# Mutating a minibinder against a cyclic nucleotide-binding protein

A single tryptophan marks one end of this binding site, on a cyclic nucleotide-binding domain-containing protein from Spirochaetota. From there, a helical surface of leucines, isoleucines and phenylalanines, edged with charged side chains, runs toward a lysine-rich turn. An 87-residue minibinder lays its second and third helices along it.

Target sequence: MNFQVENLFKDGKEVFYERGSFIYRKGDKISDEAIFYIKDGLVTLRINKKNGDKIKVYRQKGEIFGIDESLILNERIIDSIAEENTIVYIWNKTDFFLNTSINWELSLYSIKSLSSFLRILNSEFLDQKSFSF

Starting binder: MSDEDKEEKDLSEDEILEKMKEMADTLDGIKEELFELGKEFQEAMRKNGGPTPTEETLEVADEIKELLKDAQETEVDVIRLFARLIE

The predicted pose of the binder on its target:
């Protein structure tokens, strides 16, 4: 008996992105349609470190992205790029955060997405510091 | 516990990363508690059988609402730290 987050998102706008196109870029203003669910494809979240190095975090079919900045920021702080031909559902950020405030199953899904992102980010920062053998 | 911005401004990259790891641990803890309360809420609703929740069910719902608030507050703190990490 599984909660299916896709059923909440399928009422949103369905959009196709060609392989290699930006879904959003660092510096883009965050519109009301700001939360993405991946129906099919693969997305790269690209983080530019202060030193010029880049970190990539992948998001796959069934995952969500765009949440982190949308809660309190006015601009994207990372890039998102269609790594493959990708279809997303786009949801209104106000509706998304209202729903996470009352829907514990959606909140679990959102928390899992953020926690996973933080642990991958931490691991990637450590790997780039490279331990000599 | 201080409202002083000075302490947050002085955090090194490594300190920010450690705080973000601690917040991931906090989020995972909230997730585990929320899952347990959510299952308890579902079971209470199933047993009720009616349209009006029992008082016990409403108490579980209130606990869930408090956890959802804690999650959002943690998410806000994470976003602020992440923005500093990459700016």
């Amino acid at each position: 008996m599984n909660f299916q987050v896709e059923n909440l998102f399928k009422d949103g706008k369905e959009v196709f992105y060609e392989r290699g196109s930006f879904i959003y870029r660092k510096g883009d203003k965050i519109s009301d349609e700001a939360i993405f669910y991946i129906k099919d494809g693969l997305v790269t979240l690209r983080i530019n470190k202060k030193n010029g190095d880049k970190i990539k975090v992948y998001r796959q079919k069934g995952e969500i992205f765009g949440i982190d900045e949308s809660l309190i920021l006015n601009e994207r702080i990372i890039d998102s790029i269609a790594e493959e031909n990708t279809i997303v559902y786009i949801w209104n950020k106000t509706d998304f955060f209202l729903n996470t405030s009352i829907n514990w199953e959606l909140s679990l899904y959102s928390i899992k997405s953020l926690s996973s992102f933080l642990r991958i980010l931490n691991s990637e920062f450590l790997d780039q510091k490279s331990f000599s053998f | 516990m201080s409202d002083e911005d000075k302490e947050e401004k002085d955090l090194s990259e490594d300190e920010i990363l450690e705080k973000m790891k601690e917040m991931a641990d906090t989020l995972d803890g909230i997730k585990e508690e929320l899952f347990e309360l959510g299952k308890e809420f579902q079971e209470a609703m199933r047993k009720n059988g009616g349209p009006t929740p029992t008082e016990e069910t409403l108490e579980v719902a209130d606990e869930i609402k408090e956890l959802l608030k804690d999650a959002q507050e943690t998410e806000v703190d994470v976003i602020r730290l992440f923005a500093r990490l990459i700016e």

All structures and effects described here are computed predictions for the interface, not measurements.

Each variant is compared with the template, the best design so far. Mutations are always in the binder, and the residues they contact belong to the target. Because mutations arrive in threes, explanations are inferences.

## Variant 1

Asp14Tyr removes a salt bridge to target Lys129, Glu75Trp enlarges a helix 3 residue resting on Leu114, and Arg84Asp reverses a charge that grazes Lys50.

The variant is predicted to weaken binding. Trp75 spreads over Ile67, Asp68, Leu71, Ser110 and Leu114, and Asp84 makes a backbone hydrogen bond to Lys50, but Tyr14 finds no stable partner. The added surface may not repay the lost salt bridge and the cost of accommodating an indole.

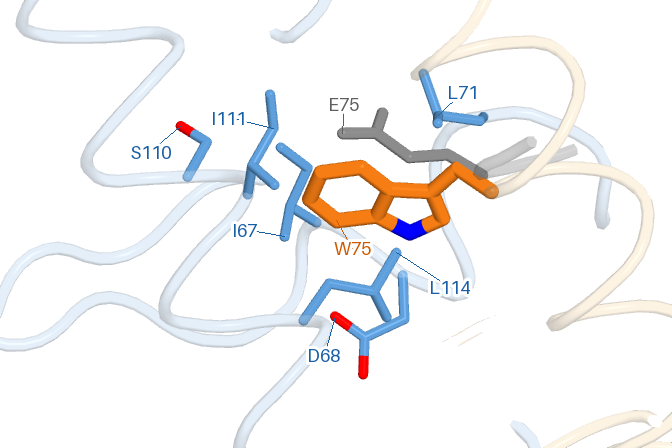
Glu75Trp near target Asp68, Leu71 and Leu114, with the old side chain gray, the new one orange and target residues blue. Dashes in these pictures mark polar contacts in a single prediction; the discussion ignores those that don't recur across predictions.

## Variant 2

Lys39Val changes a residue at the fringe of target Trp104, and Arg80Phe one lying against Ile72. Gln72Met replaces an amide that hydrogen-bonds to Thr100 and the Phe97 backbone.

Predicted affinity decreases. Val39 and Phe80 reach nothing new, while Met72 lies against Leu71. Methionine cannot reproduce the amide's hydrogen bonds, which may contribute.

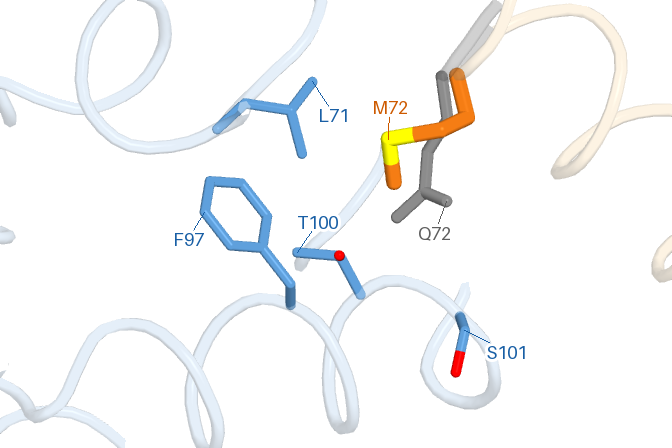
Gln72Met with target Leu71, Phe97 and Thr100.

## Variant 3

Leu17Met, Met20Leu and Lys21Leu cluster on helix 2. Binder Leu17 touches target Phe125 and makes a backbone hydrogen bond to Asn122, Met20 just reaches Leu118 and Leu121, and Lys21 skims Asn122.

This is a better predicted binder, and it becomes the template with all three mutations. Met17 contacts Leu121, Asn122 and Phe125, Leu20 settles on Leu118, and Leu21 covers Asn122. Together they probably fit this largely nonpolar stretch of helix more closely.

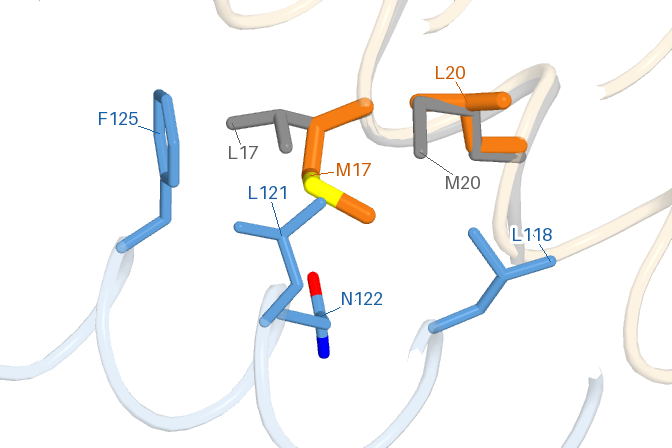
Leu17Met and Met20Leu beside target Leu118, Leu121, Asn122 and Phe125.

## Variant 4

Leu27Ala shortens a side chain seated on target Ile111 and Leu114. Asp28Leu removes a hydrogen bond to Ser115 and a salt bridge to Arg119, and Phe35Glu puts a charge against Leu108.

The predicted effect is strongly negative. Ala27 keeps only Ile111, Leu28 hardly reaches its former partners, and Glu35 stays on Leu108. Losing nonpolar packing and a polar anchor on adjacent residues is a plausible cause.

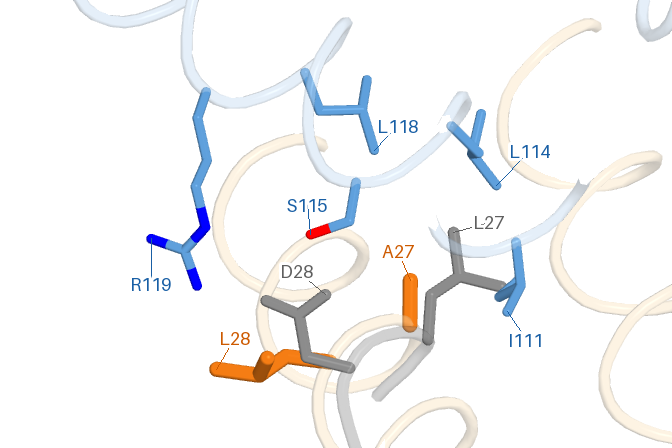
Leu27Ala and Asp28Leu facing target Ile111, Leu114, Ser115 and Arg119.

## Variant 5

Val76Glu, Ile79Val and Phe82Met all lie on helix 3. Binder Val76 touches target Leu71 and Ile72, while Ile79 meets Asp68, Glu69, Ile72 and Leu73. Phe82 sits among Ile47, Ile77, Ile78, Phe117 and Leu121.

Predicted affinity is about the same, so the template stays. Glu76 and Val79 retain their partners, but Met82 keeps only Phe117 and Leu121. A new salt bridge from binder Glu13 to target Lys49 may compensate, or the aromatic ring may be dispensable.

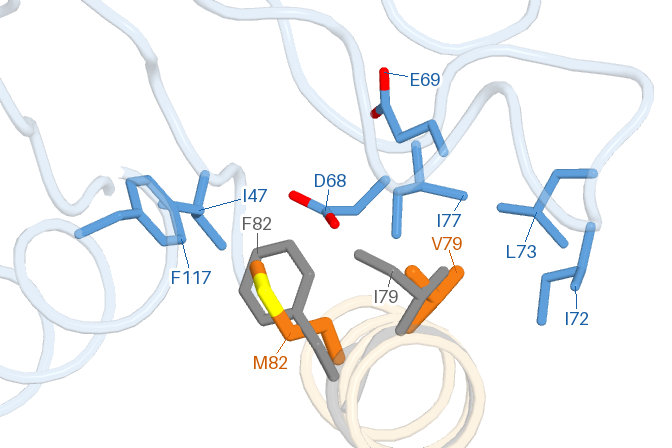
Ile79Val and Phe82Met near target Ile47, Ile72, Leu73, Ile77 and Phe117.

## Variant 6

Leu20Ile moves a branch point in the residue covering target Leu118. It accompanies Asp28Leu, at the link to Ser115 and Arg119, and Phe82Met, in the nonpolar pocket beside Phe117.

This is a far poorer predicted binder. Ile20 still meets Leu118, Met82 touches only Phe117, and Leu28 again forfeits both polar bonds. Since Phe82Met was tolerated in variant 5, suspicion falls on position 28, perhaps alongside position 20.

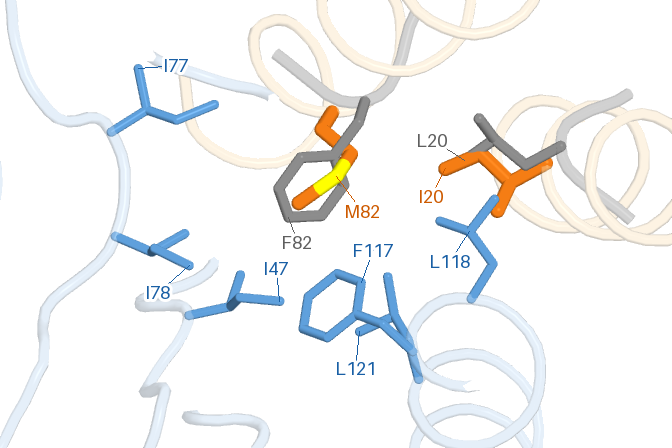
Phe82Met and Leu20Ile with target Ile77, Phe117, Leu118 and Leu121.

## Variant 7

Lys31Leu removes a charge over target Leu108 and Ile111. Glu75Gln neutralizes a residue that, in this template, hydrogen-bonds to Ser110 and lies close to the like-charged Asp68. Ile79His alters the contact with Asp68, Glu69, Ile72 and Leu73.

The combination is predicted to weaken binding. Leu31 adds Lys112, Gln75 keeps Leu114 but loses Ser110, and His79 trades Asp68 for Ile77. A polar ring may suit these aliphatic neighbors less well than isoleucine or valine.

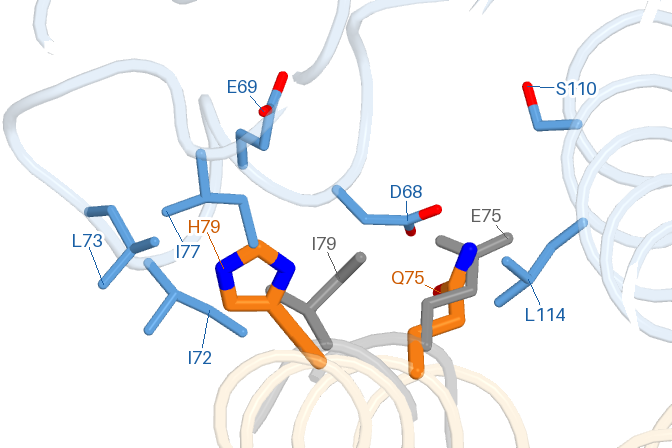
Ile79His and Glu75Gln near target Asp68, Ile72, Leu73, Ser110 and Leu114.

## Variant 8

Glu13Asp shortens a contact with target Phe125, and Phe35His changes the ring on Leu108. Glu75Gly deletes the side chain lying among Asp68, Ser110 and Leu114.

The predicted effect is neutral. Asp13 and His35 keep their partners, while Gly75 scarcely reaches the target. The glutamate may contribute little overall, with repulsion from Asp68 offsetting its favorable contacts.

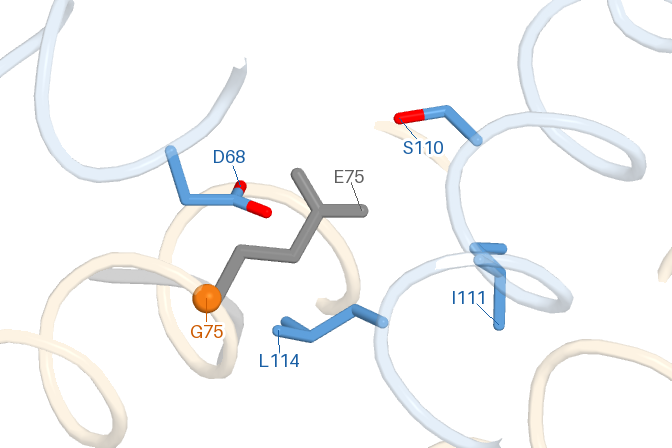
Glu75Gly with target Asp68, Ser110 and Leu114.

## Variant 9

Asp28His replaces the partner of target Ser115 and Arg119. Glu75Tyr places a ring where the glutamate met Ser110 and Leu114, and Leu85Glu charges a residue resting on Phe125.

Predicted affinity falls sharply. The binder shifts, leaving His28 without a lasting contact. Tyr75 meets Asp68, Leu114 and Phe117, and Glu85 forms a salt bridge with Lys26. These gains apparently cannot make up for the lost anchor at 28 and the disturbed packing of binder Met17.

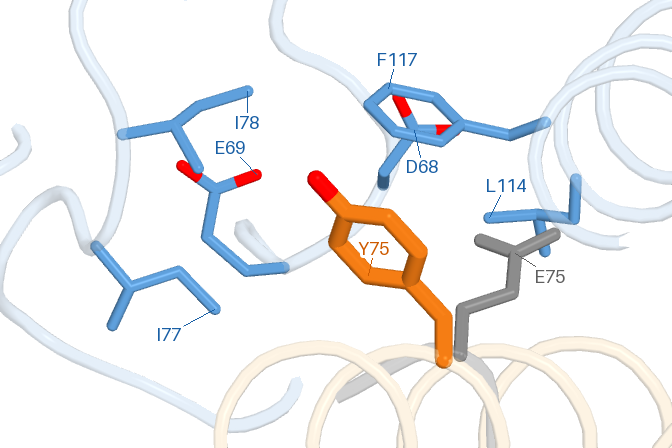
Glu75Tyr near target Asp68, Leu114 and Phe117, with the old binder laid onto the new pose.

## Variant 10

Met17Phe changes the contact with target Leu121, Asn122 and Phe125, and Leu27Phe the contact with Ile111 and Leu114. Leu85Met alters another neighbor of Phe125.

These mutations are predicted to weaken binding greatly. The binder moves: Phe17 lies on Phe125 and Leu126, Phe27 leaves Ile111 for Ser115 and Leu118, and Met85 only brushes Lys49 and Lys50. Two rigid rings may dislodge helix 2, since binder Leu20 and Ala24 both lose Leu118.

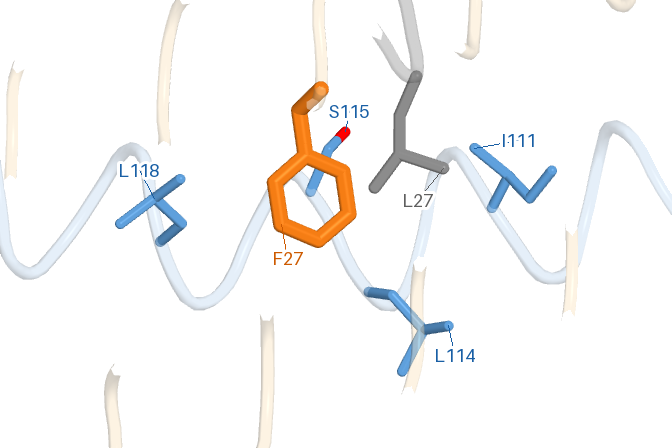
Leu27Phe against target Ile111, Leu114, Ser115 and Leu118.

## Variant 11

Leu21Asn makes the residue on target Asn122 polar. Glu75Asp shortens the acid bonded to Ser110, and Leu85Tyr enlarges the residue on Phe125.

The result is a much poorer predicted binder. It sits differently, and neither Asn21 nor Tyr85 holds a contact. Asp75 loses Ser110 while remaining close to Asp68. Keeping the repulsion without the hydrogen bond probably compounds the lost packing.

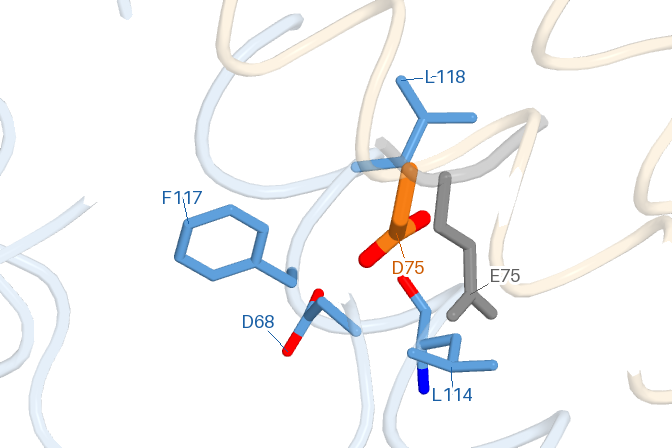
Glu75Asp near target Asp68 and Leu114, with the old binder superimposed on the new pose.

## Variant 12

Gln42Ser shortens the helix 2 residue lying on target Trp104. Gln72Asp changes one that in this template simply rests on Leu71, and Glu87Met replaces the terminal residue, loosely near Lys50.

Predicted binding is essentially unchanged. Ser42 hydrogen-bonds to Trp104, Asp72 loses touch with the target, and Met87 grazes Lys50 and Ile77. The small gains and losses may cancel.

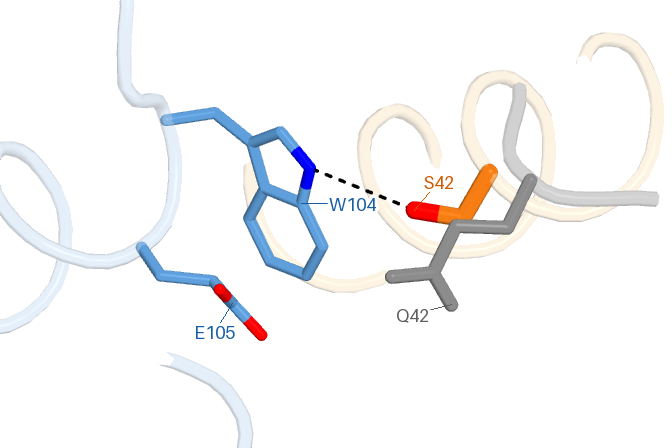
Gln42Ser beside target Trp104 and Glu105.

## Variant 13

Lys31Asn shortens a side chain on target Leu108 and Ile111, and Leu34Ser shrinks one on Trp104 and Leu108. Leu85Phe brings a ring to the Phe125 contact.

Predicted affinity holds steady. Asn31 hydrogen-bonds to the Leu108 backbone, and Ser34 retains Leu108. Phe85 keeps Phe125 and adds Ile55. Unlike tyrosine, it has no hydroxyl to accommodate, which may help it stay in this nonpolar corner.

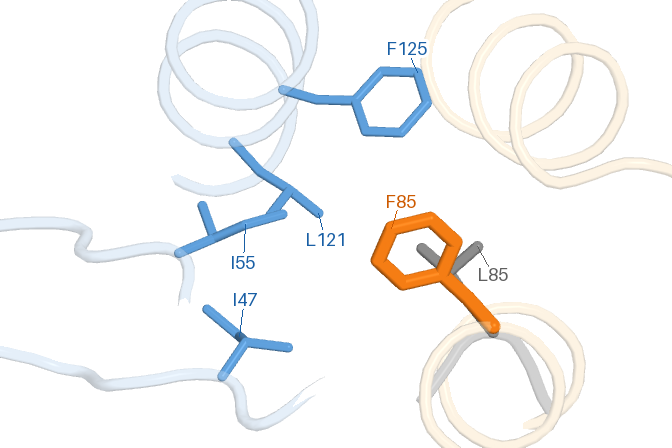
Leu85Phe among target Ile47, Ile55, Leu121 and Phe125.

## Variant 14

Leu20Phe enlarges the residue on target Leu118, and Leu27Trp the one on Ile111 and Leu114. Leu85Met changes the side chain against Phe125.

A large loss of affinity is predicted. Trp27 spans Ile111, Leu114, Ser115 and Leu118, and Met85 keeps Phe125, but the binder is displaced and Phe20 moves to Asn122. As in variant 10, extra bulk seems to unseat helix 2, even though the ring at 27 touches more residues.

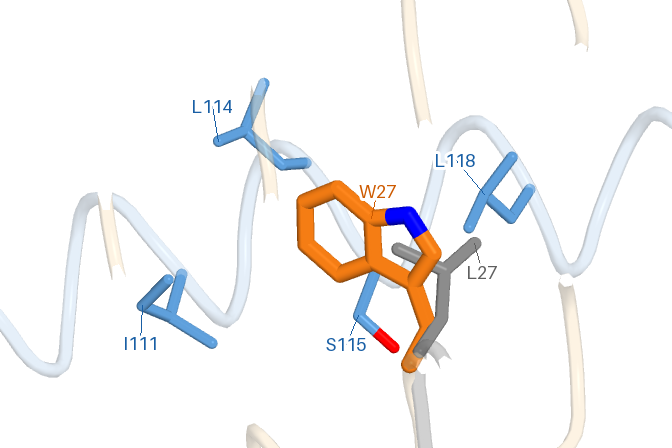
Leu27Trp with target Ile111, Leu114, Ser115 and Leu118, the old binder overlaid on the new pose.

## Variant 15

Leu20Val and Leu27Ile put beta-branched residues at the contacts with target Leu118 and with Ile111 and Leu114, respectively. Arg84Lys changes a residue that makes a backbone hydrogen bond to Lys50 in this template.

The predicted effect is negative and large. Val20 hardly reaches Leu118, Ile27 exchanges Ile111 for Ser115 and Leu118, and Lys84 loses the hydrogen bond. Branching next to the backbone changes a side chain's reach and suits helices less well, so shape probably matters here as much as hydrophobicity.

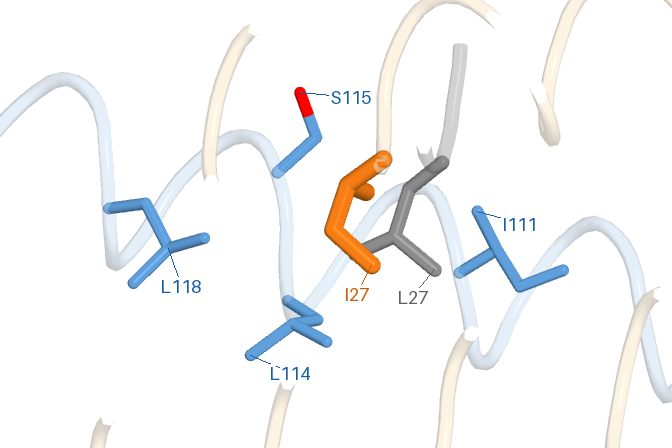
Leu27Ile facing target Ile111, Leu114, Ser115 and Leu118.

## Variant 16

Met17Ala trims the side chain on target Leu121, Asn122 and Phe125. Phe82Met changes the occupant of the pocket beside Phe117, and Ile86Thr makes a tail residue on Ile47 and Ile77 polar.

There is no clear predicted change. Ala17 touches Leu126 and makes a backbone hydrogen bond to Asn122, Met82 contacts Ile77, Ile78 and Phe117, and Thr86 makes a backbone hydrogen bond to Lys26. Binder Leu20 moves onto target Leu121 and Asn122, perhaps covering for the missing methionine.

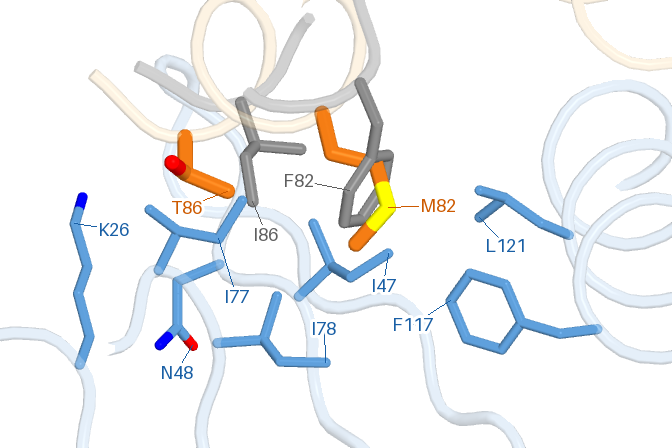
Phe82Met and Ile86Thr near target Lys26, Ile47, Ile77 and Phe117.

## Variant 17

Asp14Tyr removes the salt bridge to target Lys129, and Phe35Leu changes the contact with Leu108. Gly38Ile adds a side chain where the binder just skirts Trp104.

The variant is an equivalent predicted binder. Tyr14 this time lies on Phe125, Leu126 and Lys129, while binder Glu13 takes over the salt bridge. Leu35 keeps Leu108. Ile38 reaches Trp104 and Leu108, but binder Leu34 and Gln42 lose Trp104, so contacts seem to be exchanged more than added.

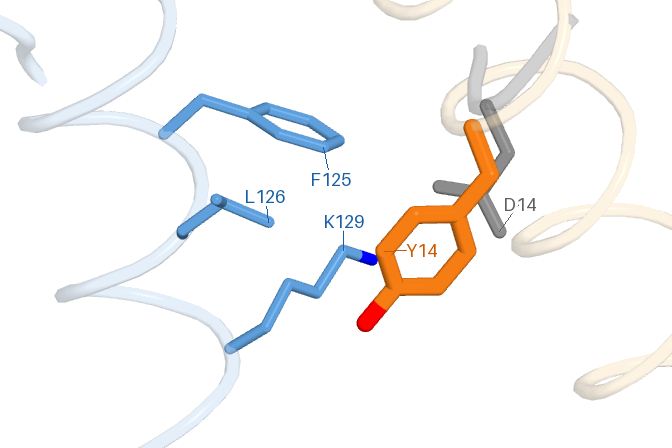
Asp14Tyr with target Phe125, Leu126 and Lys129.

## Variant 18

Gln42Asp puts an acid at the contact with target Trp104. Phe82Met replaces the ring among Ile47, Ile77, Ile78, Phe117 and Leu121, and Ile86Thr the tail residue on Ile47 and Ile77.

The set is predicted to strengthen binding and becomes the template. Asp42 both rests on Trp104 and hydrogen-bonds to it, plausibly through the indole NH. Met82 touches Phe117, and Thr86 lies against Lys26. Variant 16 shared those two mutations without a gain, which suggests a role for Asp42. That variant also lacked Met17, however, so the credit cannot be assigned cleanly.

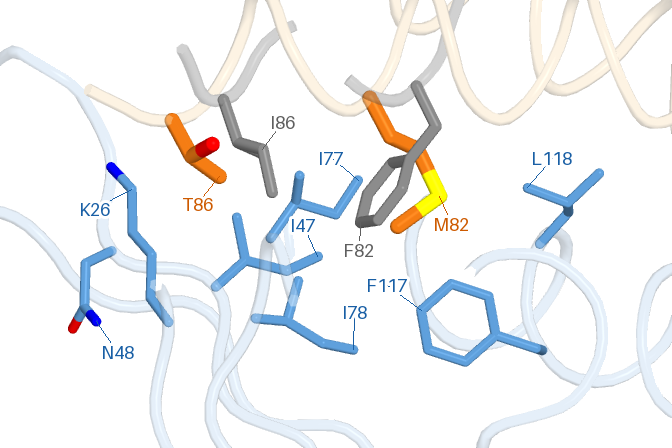
Phe82Met and Ile86Thr with target Lys26, Ile47, Ile77 and Phe117.

## What the target asks of a binder

Variant 18 is the best design overall, a better predicted binder than the start, with a confidently modelled interface. It carries Leu17Met, Met20Leu, Lys21Leu, Gln42Asp, Phe82Met and Ile86Thr.

Final binder: MSDEDKEEKDLSEDEIMEKLLEMADTLDGIKEELFELGKEFDEAMRKNGGPTPTEETLEVADEIKELLKDAQETEVDVIRLMARLTE

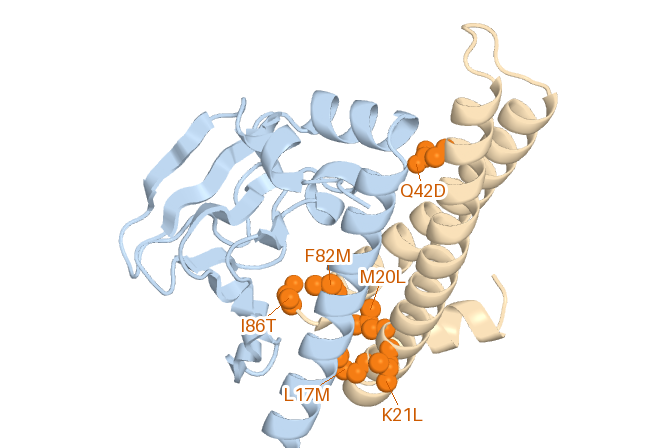
The final complex, with the target pale blue, the binder pale orange and side chains that differ from the start as orange spheres.

The predictions favor a closely fitted helix 2. They prefer leucine at binder positions 20 and 27, against target Leu118, Ile111 and Leu114, and aspartate at 28, paired with Ser115 and Arg119. Every variant altering one of these three residues has much lower predicted affinity, although none changes it alone. Binder Met17 and Leu21 extend the packing around target Asn122, and alanine is tolerated at 17.

At the edges, the models favor a short hydrogen-bond acceptor at binder position 42 for target Trp104, and an acid at 13 or 14 near target Lys49 and Lys129. On the binder's helix 3, they accept isoleucine or valine at 79, methionine or phenylalanine at 82, and leucine or phenylalanine at 85, with threonine following at 86.

The predictions argue against aromatic or beta-branched residues at binder positions 20 and 27, shrinking 27, and losing the acid at 28. Large rings at 75, and glutamate, tyrosine or methionine at 85, also appear only in poorer predicted binders. Extra contacts count for little when they come with a displaced helix.